Two helices against gluconokinase: a walk through substitutions in a designed minibinder

Target, gluconokinase from Heteroderinae (possibly one domain of it): MVLPSVIIIGGVCGSGKSTIGKELAERIGYAFLDADDLHTDEAKAKMGRAESLSDAERMPWLARISEILNANTDEKFVVACSALKRKYRSALLNGKRSERDKAIVMLVVPEEILRQRTAQRRGHFANTNLIPSQLDDLELPSQNEQEESRVVIVDGTQKVDEIVEESIRKTEN
Starting binder, a minibinder of 67 residues: QEPLERDFRTFLDIADAILGLIERNAAASGGSSRRERRNRRRQVRLFRNALEREVERVRERYREYLA

This is the structural model for those sequences.
Amino acid sequence: MVLPSVIIIGGVCGSGKSTIGKELAERIGYAFLDADDLHTDEAKAKMGRAESLSDAERMPWLARISEILNANTDEKFVVACSALKRKYRSALLNGKRSERDKAIVMLVVPEEILRQRTAQRRGHFANTNLIPSQLDDLELPSQNEQEESRVVIVDGTQKVDEIVEESIRKTEN
Amino acid sequence: QEPLERDFRTFLDIADAILGLIERNAAASGGSSRRERRNRRRQVRLFRNALEREVERVRERYREYLA
């Protein structure tokens, strides 16, 4: 049973990306990278005002993530990254590592649960106001995308351990 | 000229991310678990490797400019 060396945990804000990503990384001994750490201060300020980022703003951010991965090919990663659009997922799967050596787990959570989770958090970053724009941006993986690349869907309403176990099962060969 | 500027901007953005990690690490004194501190040190190392790669890319473009 062989896991990919890079597992990306995606989804809308409030879907559990960081929580699931940290627990998965600990369970399997991978490094954890939160893609939000690679946003510029300007991009973070924009999101703090509940403004969405454009493709022109997101593509350089995805390139910075790819640079971290490409510079550390001996390392194994779990990466929390929203990865809302198919072209963002394709960019994350491309690179020096083979596409078969990377996988994306898209956490899917109903909007009302996203709102409940973000409203109860007293965080540094206001996330509830970003939900509408992120849901508008969200392109759920089609059957064709899931068949053609290592992109899978996982129900993000399950318990953390169940999501982690399913993520491992769906990304190993 | 523009490829060199783009590479330099990528270098600066990664360096800023490293500084952010270091500052968060320092601000979390006394409250951080051993695991959290280990993870942050691991992240800084991984970002530094990317920074070193960007330095080499800038060097290569400069050699192309001088040729």

Gluconokinase is the enzyme that uses ATP to phosphorylate gluconate. Everything reported here, structures and outcomes alike, comes from model predictions; nothing was measured in a laboratory.

The site on the target mixes greasy and charged surface. Its hydrophobic part includes Ala31, Phe32, Leu33, Leu38, Ile68 and Phe77. Around these lie acidic residues (Glu23, Glu26, Asp37, Asp41, Glu67 and Glu75) and basic ones (Lys22, Lys44, Arg64 and Lys96). The binder meets this surface with two helices. In the starting model, helix 1 places Asp13 against the target's Arg64, Leu21 against Asp37, and Arg24 in a salt bridge with Asp37. Helix 2 places Phe47 among Leu33, Leu38 and Ile68, and Leu46 against Asn72, Glu75 and Phe77. Several of its arginines pair with target acids: Arg35 with Glu26, Arg42 and Arg45 with Glu75, and Arg53 and Arg57 with Glu67. The starting binder is the first baseline, and a variant replaces the baseline only if it is predicted to bind better.

Trial 1 makes two substitutions in helix 2, Leu46 to Met and Arg53 to Pro. Against the baseline, the pair is predicted to be worse, so the baseline stays. In the baseline, Leu46 packs on the target's Asn72, Glu75 and Phe77, and its backbone hydrogen-bonds to Asn72. Arg53 forms a salt bridge with Glu67 and rests on Ala71, although it also sits near the like-charged Lys96. The model finds no reliable placement for the variant, so its new contacts cannot be read. Proline tends to disrupt a helix and cannot replace arginine's charge, which may account for much of the loss, but the trial does not separate it from the methionine.

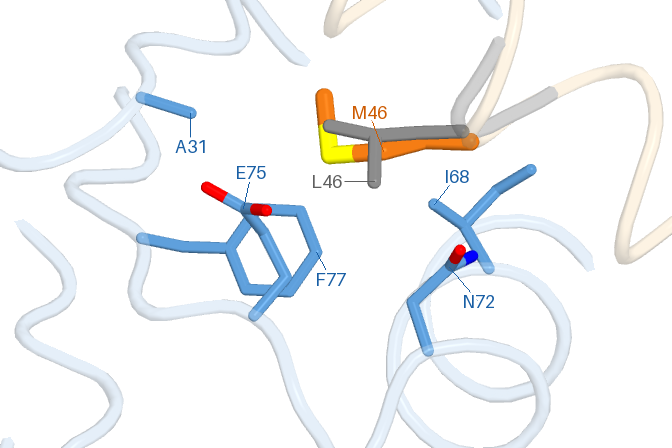
Leu46 to Met, with the old side chain in gray, the new one in orange and the target's Ala31, Ile68, Asn72, Glu75 and Phe77 in blue. In every panel, a dashed line is a polar contact in that particular model; only those that persist from model to model count as bonds in the text.

Trial 2 makes two substitutions in helix 1, Arg6 to Phe and Gly20 to Arg. The predicted effect on target engagement is an improvement over the baseline, and both substitutions are carried forward. Neither original residue has a steady contact with the target, and Phe6 does not gain one here. Arg20 does: its side chain hydrogen-bonds to the backbone of Asp37 and His39 and forms a salt bridge with Asp41, while lying near the like-charged Lys44. A positive side chain beside an acidic residue is a plausible source of the gain, though Phe6 was not tested apart from it.

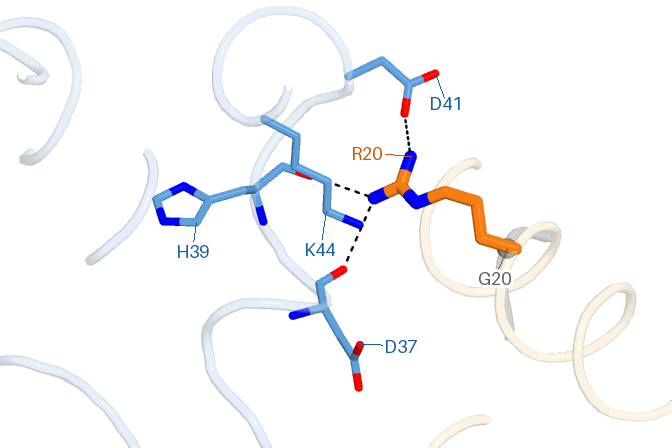
Gly20 to Arg, shown with the target's Asp37, His39, Asp41 and Lys44.

Trial 3 combines Ile14 to Leu in helix 1 with Phe47 to Tyr in helix 2. With both in the sequence, affinity is predicted to be lower, and the baseline stays. The direct contacts hardly change: residue 14 still packs on the target's Ile68, and residue 47 still packs on Leu33, Leu38 and Ile68. Elsewhere, Arg35 loses a salt bridge with Glu23 and Arg53 loses its packing on Asn70. Tyrosine brings a polar hydroxyl into a mostly greasy spot, which may be unwelcome, but the contacts do not settle the matter.

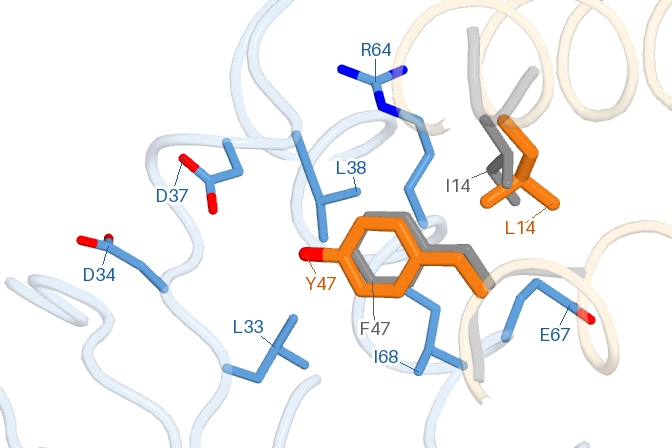
Ile14 to Leu and Phe47 to Tyr, shown with the target's Leu33, Asp34, Asp37, Leu38, Arg64, Glu67 and Ile68.

Trial 4 makes two substitutions in helix 2, Arg38 to His and Leu46 to Thr. For binding to the target, the pair is predicted to be strongly harmful, and it is dropped. Arg38 has no steady contact to lose, whereas Leu46 packs on Asn72, Glu75 and Phe77. The variant has no trustworthy modelled pose, so what replaces those contacts is unknown. Threonine is smaller and more polar than leucine, and probably fills the place beside Phe77 less well, but the histidine cannot be ruled out as a contributor.

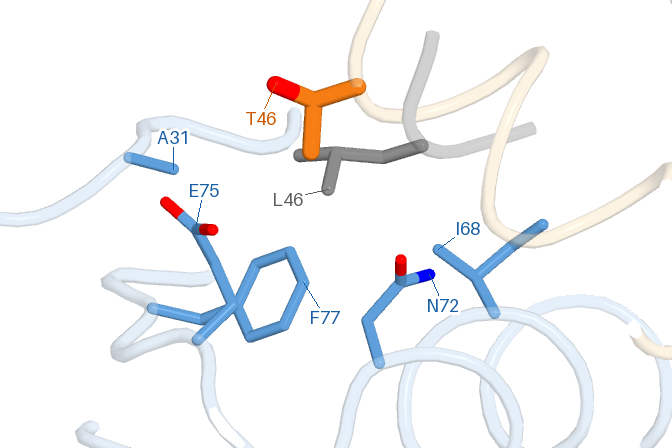
Leu46 to Thr, with the variant laid onto the earlier design's pose and the target's Ala31, Ile68, Asn72, Glu75 and Phe77 drawn.

Trial 5 combines Asp13 to Glu in helix 1 with Glu54 to Thr in helix 2. Predicted binding after this pair is stronger, and both substitutions join the baseline. Asp13 packs on the target's Arg64 and forms a salt bridge with it; Glu13 packs on both Thr40 and Arg64, though the salt bridge is no longer seen. Glu54 sits close to the target's Glu67, negative beside negative, while Thr54 hydrogen-bonds to that same residue. Ile14 also gains packing on Glu67, and Arg53 loses Asn70. Relief of the charge repulsion at position 54 probably helps, but the two substitutions were not tried separately.

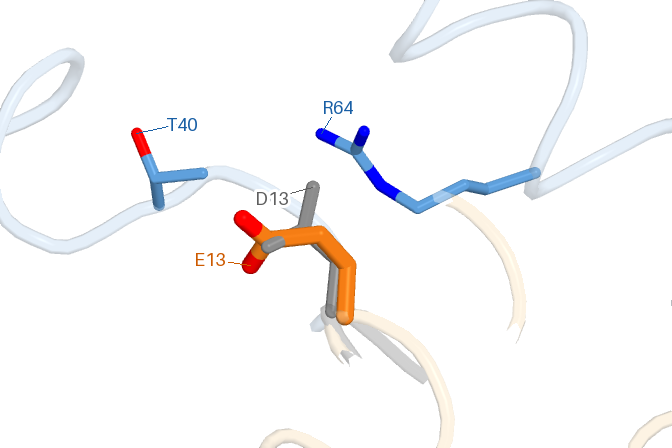
Asp13 to Glu, shown with the target's Thr40 and Arg64.

Trial 6 makes a single substitution, Val58 to Ile, in helix 2. Swapping it in is expected to leave an equally good binder of the target, so the baseline is kept. Neither valine nor isoleucine has a steady contact with the target. One greasy side chain replaces another of similar size away from the interface, which fits the lack of effect.

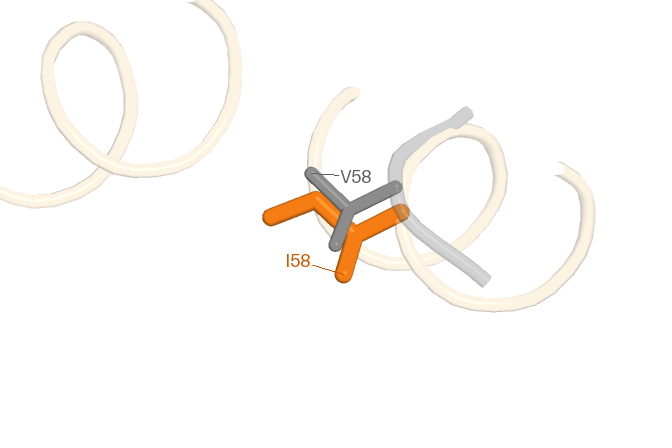
Val58 to Ile, with no target residue close enough to be drawn.

Trial 7 makes two substitutions in helix 2, Glu36 to Tyr and Phe47 to Val. Against the baseline, the pair is predicted to be far worse, and it is not kept. Glu36 forms a salt bridge with the target's Lys22, and Tyr36 makes no steady contact. Phe47 packs on Leu33, Leu38 and Ile68, while Val47 only grazes Ile68. The whole pose shifts as well: Ile14 loses Ile68, and Arg20 loses its hydrogen bonds to the backbone of Asp37 and His39. Gln43 gains one to the backbone of Phe32, evidently too little to compensate. Valine is much smaller than phenylalanine and probably leaves the greasy spot underfilled, though the lost charge at position 36 may also contribute.

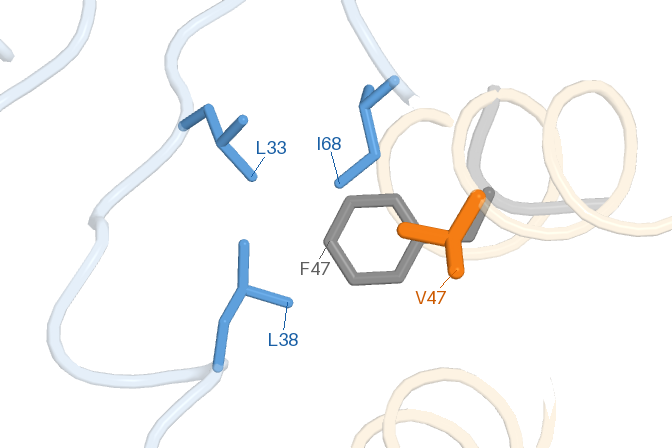
Phe47 to Val, shown with the target's Leu33, Leu38 and Ile68.

Trial 8 makes a single substitution, Gln43 to Asn, in helix 2. The predicted effect on target engagement is an improvement over the baseline, and Asn43 is carried forward. In the current baseline, Gln43 makes only faint contact with the target's Phe32, Leu33, Asp34 and Asp37. Asn43 hydrogen-bonds through its side chain to the backbone of Phe32. Leu21 also regains packing on Asp37, while Arg42 loses a salt bridge with Glu75. The shorter amide side chain may simply fit this spot better, and here no second substitution clouds the result.

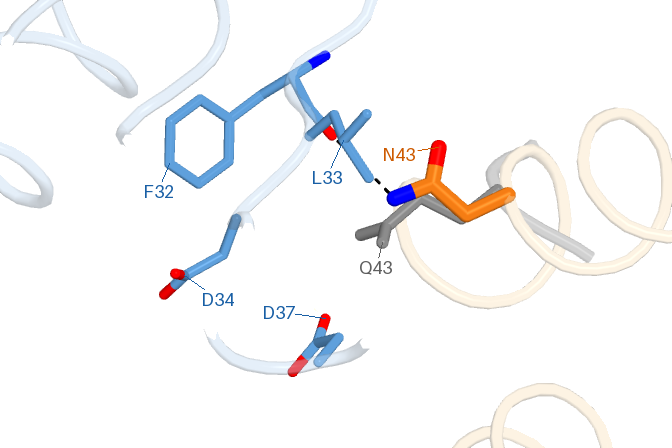
Gln43 to Asn, shown with the target's Phe32, Leu33, Asp34 and Asp37.

Trial 9 combines Ile14 to Leu in helix 1 with Glu60 to Arg in helix 2. With both in place, affinity is predicted to be about unchanged, and the baseline stays. Ile14 packs on the target's Arg64, Glu67 and Ile68, and Leu14 keeps only Ile68. Residue 60 has no steady contact in either form, despite the reversal of charge. Leucine and isoleucine are equally greasy and alike in size, which may be why the narrower contact costs little.

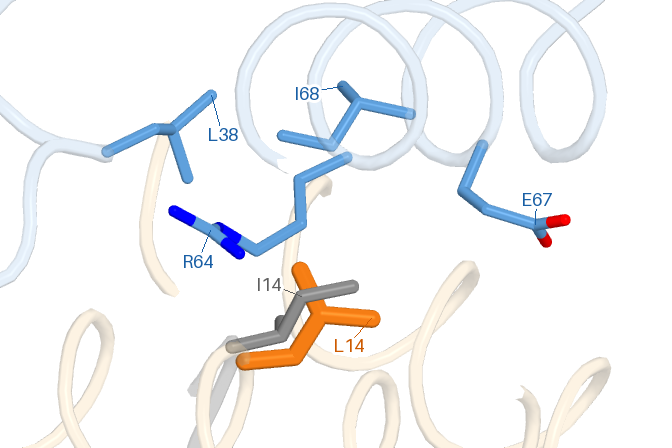
Ile14 to Leu, shown with the target's Leu38, Arg64, Glu67 and Ile68.

Trial 10 combines Thr10 to Ser in helix 1 with Arg35 to His in helix 2. For binding to the target, the pair is predicted to be harmful, and it is set aside. Thr10 lightly touches Arg64 and Glu67, and Ser10 touches only Glu67. Arg35 packs on Glu26 and forms a salt bridge with it, and His35 has no steady contact at all. Histidine is shorter than arginine and mostly uncharged at neutral pH, so the lost salt bridge is the likelier cause, though the serine was not tested alone.

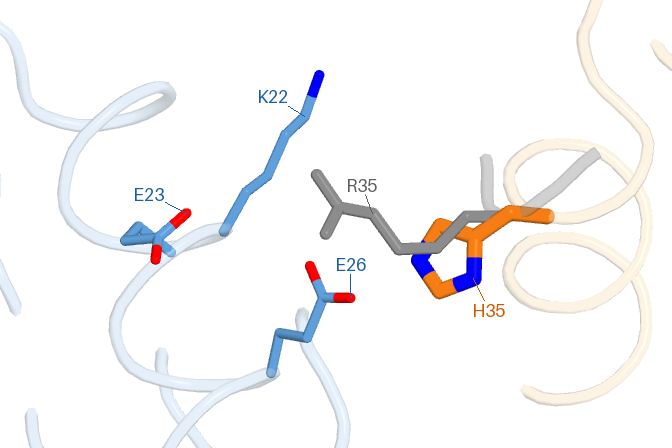
Arg35 to His, shown with the target's Lys22, Glu23 and Glu26.

Trial 11 makes two substitutions in helix 2, Phe47 to Val and Ala50 to Glu. Predicted binding after this pair is much weaker, and the baseline stands. Phe47 packs on Leu33, Leu38 and Ile68, and Ala50 packs on Glu67 and Ile68. The variant's pose is too uncertain to show new contacts. Glu50 would bring a negative charge towards the target's Glu67, a likely penalty on top of the smaller side chain at 47, but the shares cannot be divided.

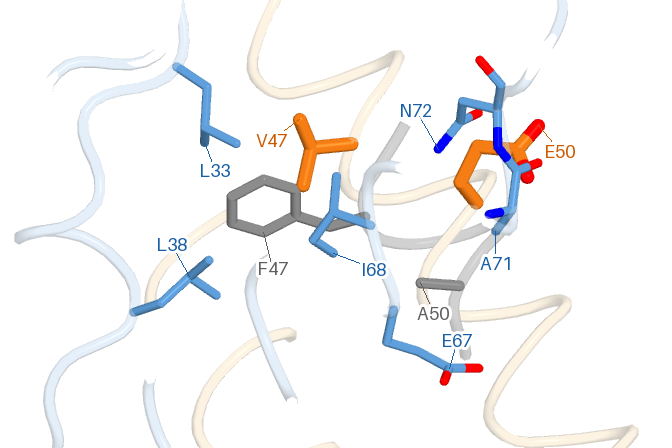
Phe47 to Val and Ala50 to Glu, with the variant laid onto the earlier design's pose and the target's Leu33, Leu38, Glu67, Ile68, Ala71 and Asn72 drawn.

Trial 12 makes two substitutions in helix 1, Thr10 to Ile and Ile14 to Leu. Swapping them in is expected to leave an equally good binder, so the baseline does not change. Ile10 packs on the target's Arg64, which Thr10 only brushes. Leu14 keeps Arg64 and Ile68 but gives up Glu67. The modest gain and the modest loss may offset each other.

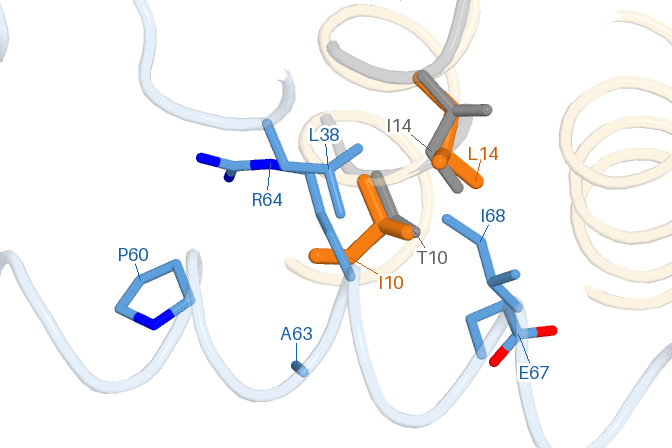
Thr10 to Ile and Ile14 to Leu, shown with the target's Leu38, Pro60, Ala63, Arg64, Glu67 and Ile68.

Trial 13 combines Ile14 to Leu in helix 1 with Ala67 to Gln at the binder's last residue. Against the baseline, the pair is predicted to be equivalent, and it is not carried forward. Leu14 again packs on Ile68 alone, and residue 67 has no steady contact before or after. Asp16 now lies near the target's Asp41, a like-charge pairing that seems to cost little.

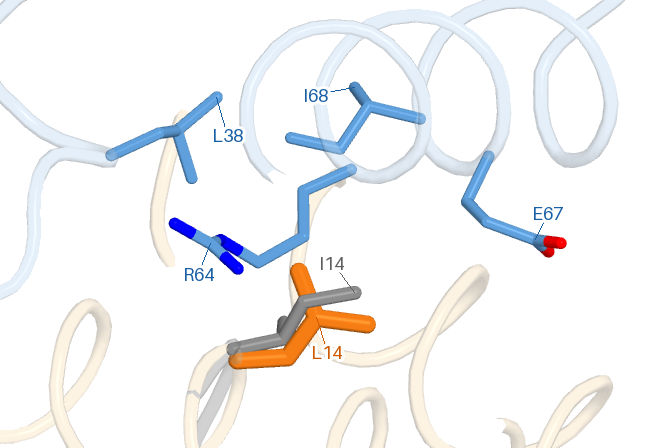
Ile14 to Leu, shown with the target's Leu38, Arg64, Glu67 and Ile68.

Trial 14 makes a single substitution, Phe47 to Trp, in helix 2. Predicted target engagement is greatly reduced relative to the baseline, which stays. Trp47 still packs on Leu33 and Ile68 but loses Leu38. The pose shifts too: Glu13 loses Thr40 and Arg64, and Ile14 loses Ile68. Tryptophan is aromatic like phenylalanine but larger, so the spot is probably too tight for it.

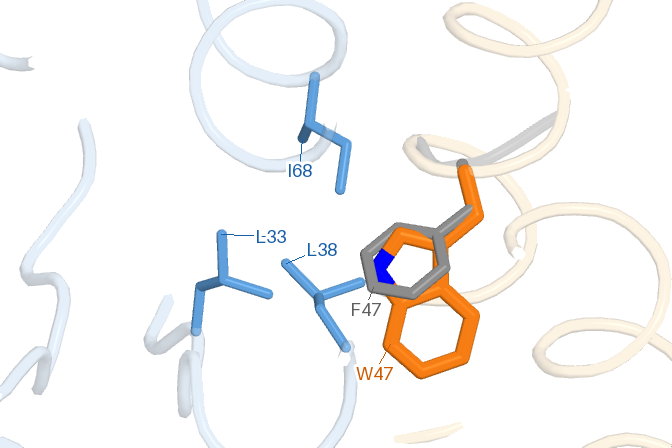
Phe47 to Trp, shown with the target's Leu33, Leu38 and Ile68.

Trial 15 makes two substitutions in helix 2, Leu46 to Ser and Arg57 to His. With both in the sequence, affinity is predicted to be much lower, and the baseline is kept. Leu46 packs on Asn72, Glu75 and Phe77, and Arg57 forms a salt bridge with Glu67. Again the variant has no dependable pose. Serine is small and polar, a poor stand-in for leucine's greasy bulk, but the loss of arginine's charge at 57 may matter as well.

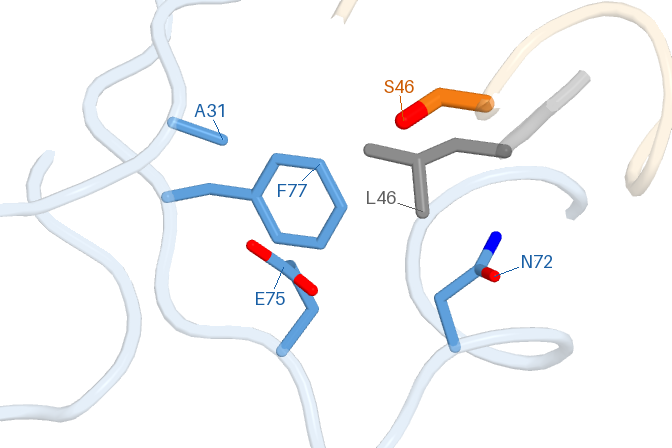
Leu46 to Ser, with the variant laid onto the earlier design's pose and the target's Ala31, Asn72, Glu75 and Phe77 drawn.

Trial 16 combines Ile14 to Leu in helix 1 with Arg48 to Gln in helix 2. For binding to the target, the pair is predicted to be inconsequential, and the baseline remains. Leu14 keeps Ile68 only, and residue 48 has no steady contact in either form. Arg20 loses its salt bridge with Asp41, and Asp16 comes near that same acid. The contacts alone would suggest some loss, and they do not explain why none is predicted.

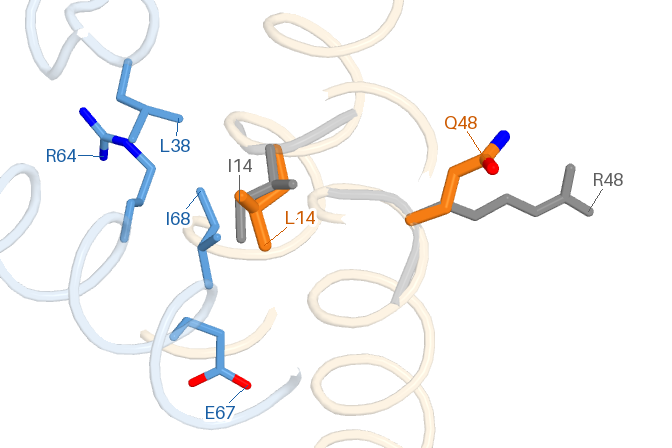
Ile14 to Leu and Arg48 to Gln, shown with the target's Leu38, Arg64, Glu67 and Ile68.

The overall best is therefore the baseline set in trial 8. It carries Arg6 to Phe, Asp13 to Glu, Gly20 to Arg, Gln43 to Asn and Glu54 to Thr, and it is predicted to bind far better than the starting design. In its model, Phe6 now packs on the target's Ala63.

Final binder: QEPLEFDFRTFLEIADAILRLIERNAAASGGSSRRERRNRRRNVRLFRNALERTVERVRERYREYLA

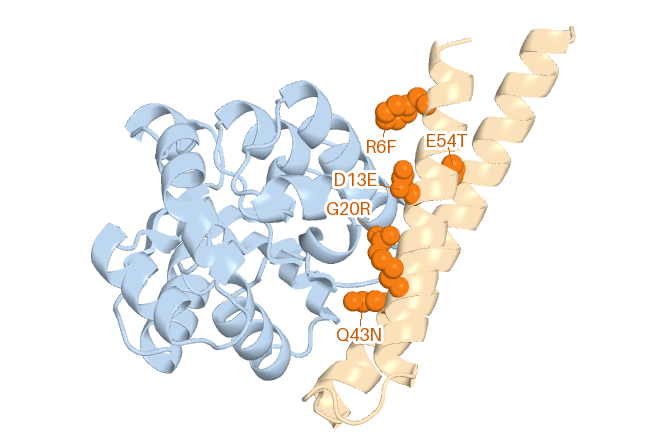
The whole final complex, with the target in pale blue, the binder in pale orange and the side chains that differ from the start as orange spheres.

Taken together, the predictions favor a greasy center on helix 2 with matched charges around it. Position 47 wants phenylalanine, set among the target's Leu33, Leu38 and Ile68: tryptophan alone is predicted to be far worse, and tyrosine and valine appear only in losing pairs. Position 46 seems to want leucine beside Asn72, Glu75 and Phe77, since methionine, threonine and serine all sit in losing pairs, though none was tested alone. Position 14 needs a greasy side chain against Ile68, and leucine appears to serve about as well as isoleucine. Position 43 favors asparagine, which reaches the backbone of Phe32.

Around that center, the target's acids favor positive partners: arginine at 35 for Glu26, at 20 for Asp41, and at 53 and 57 for Glu67. The support is less direct here, because each of these positions changed only alongside another. Glu36 suits Lys22 in the same way, and threonine at 54 looks better than a glutamate facing Glu67. What to avoid is a side chain of the wrong size at 47, small polar residues at 46, proline within helix 2, and negative charge placed against Glu67. Substitutions at positions that never touch the target, such as 58, are predicted to change little.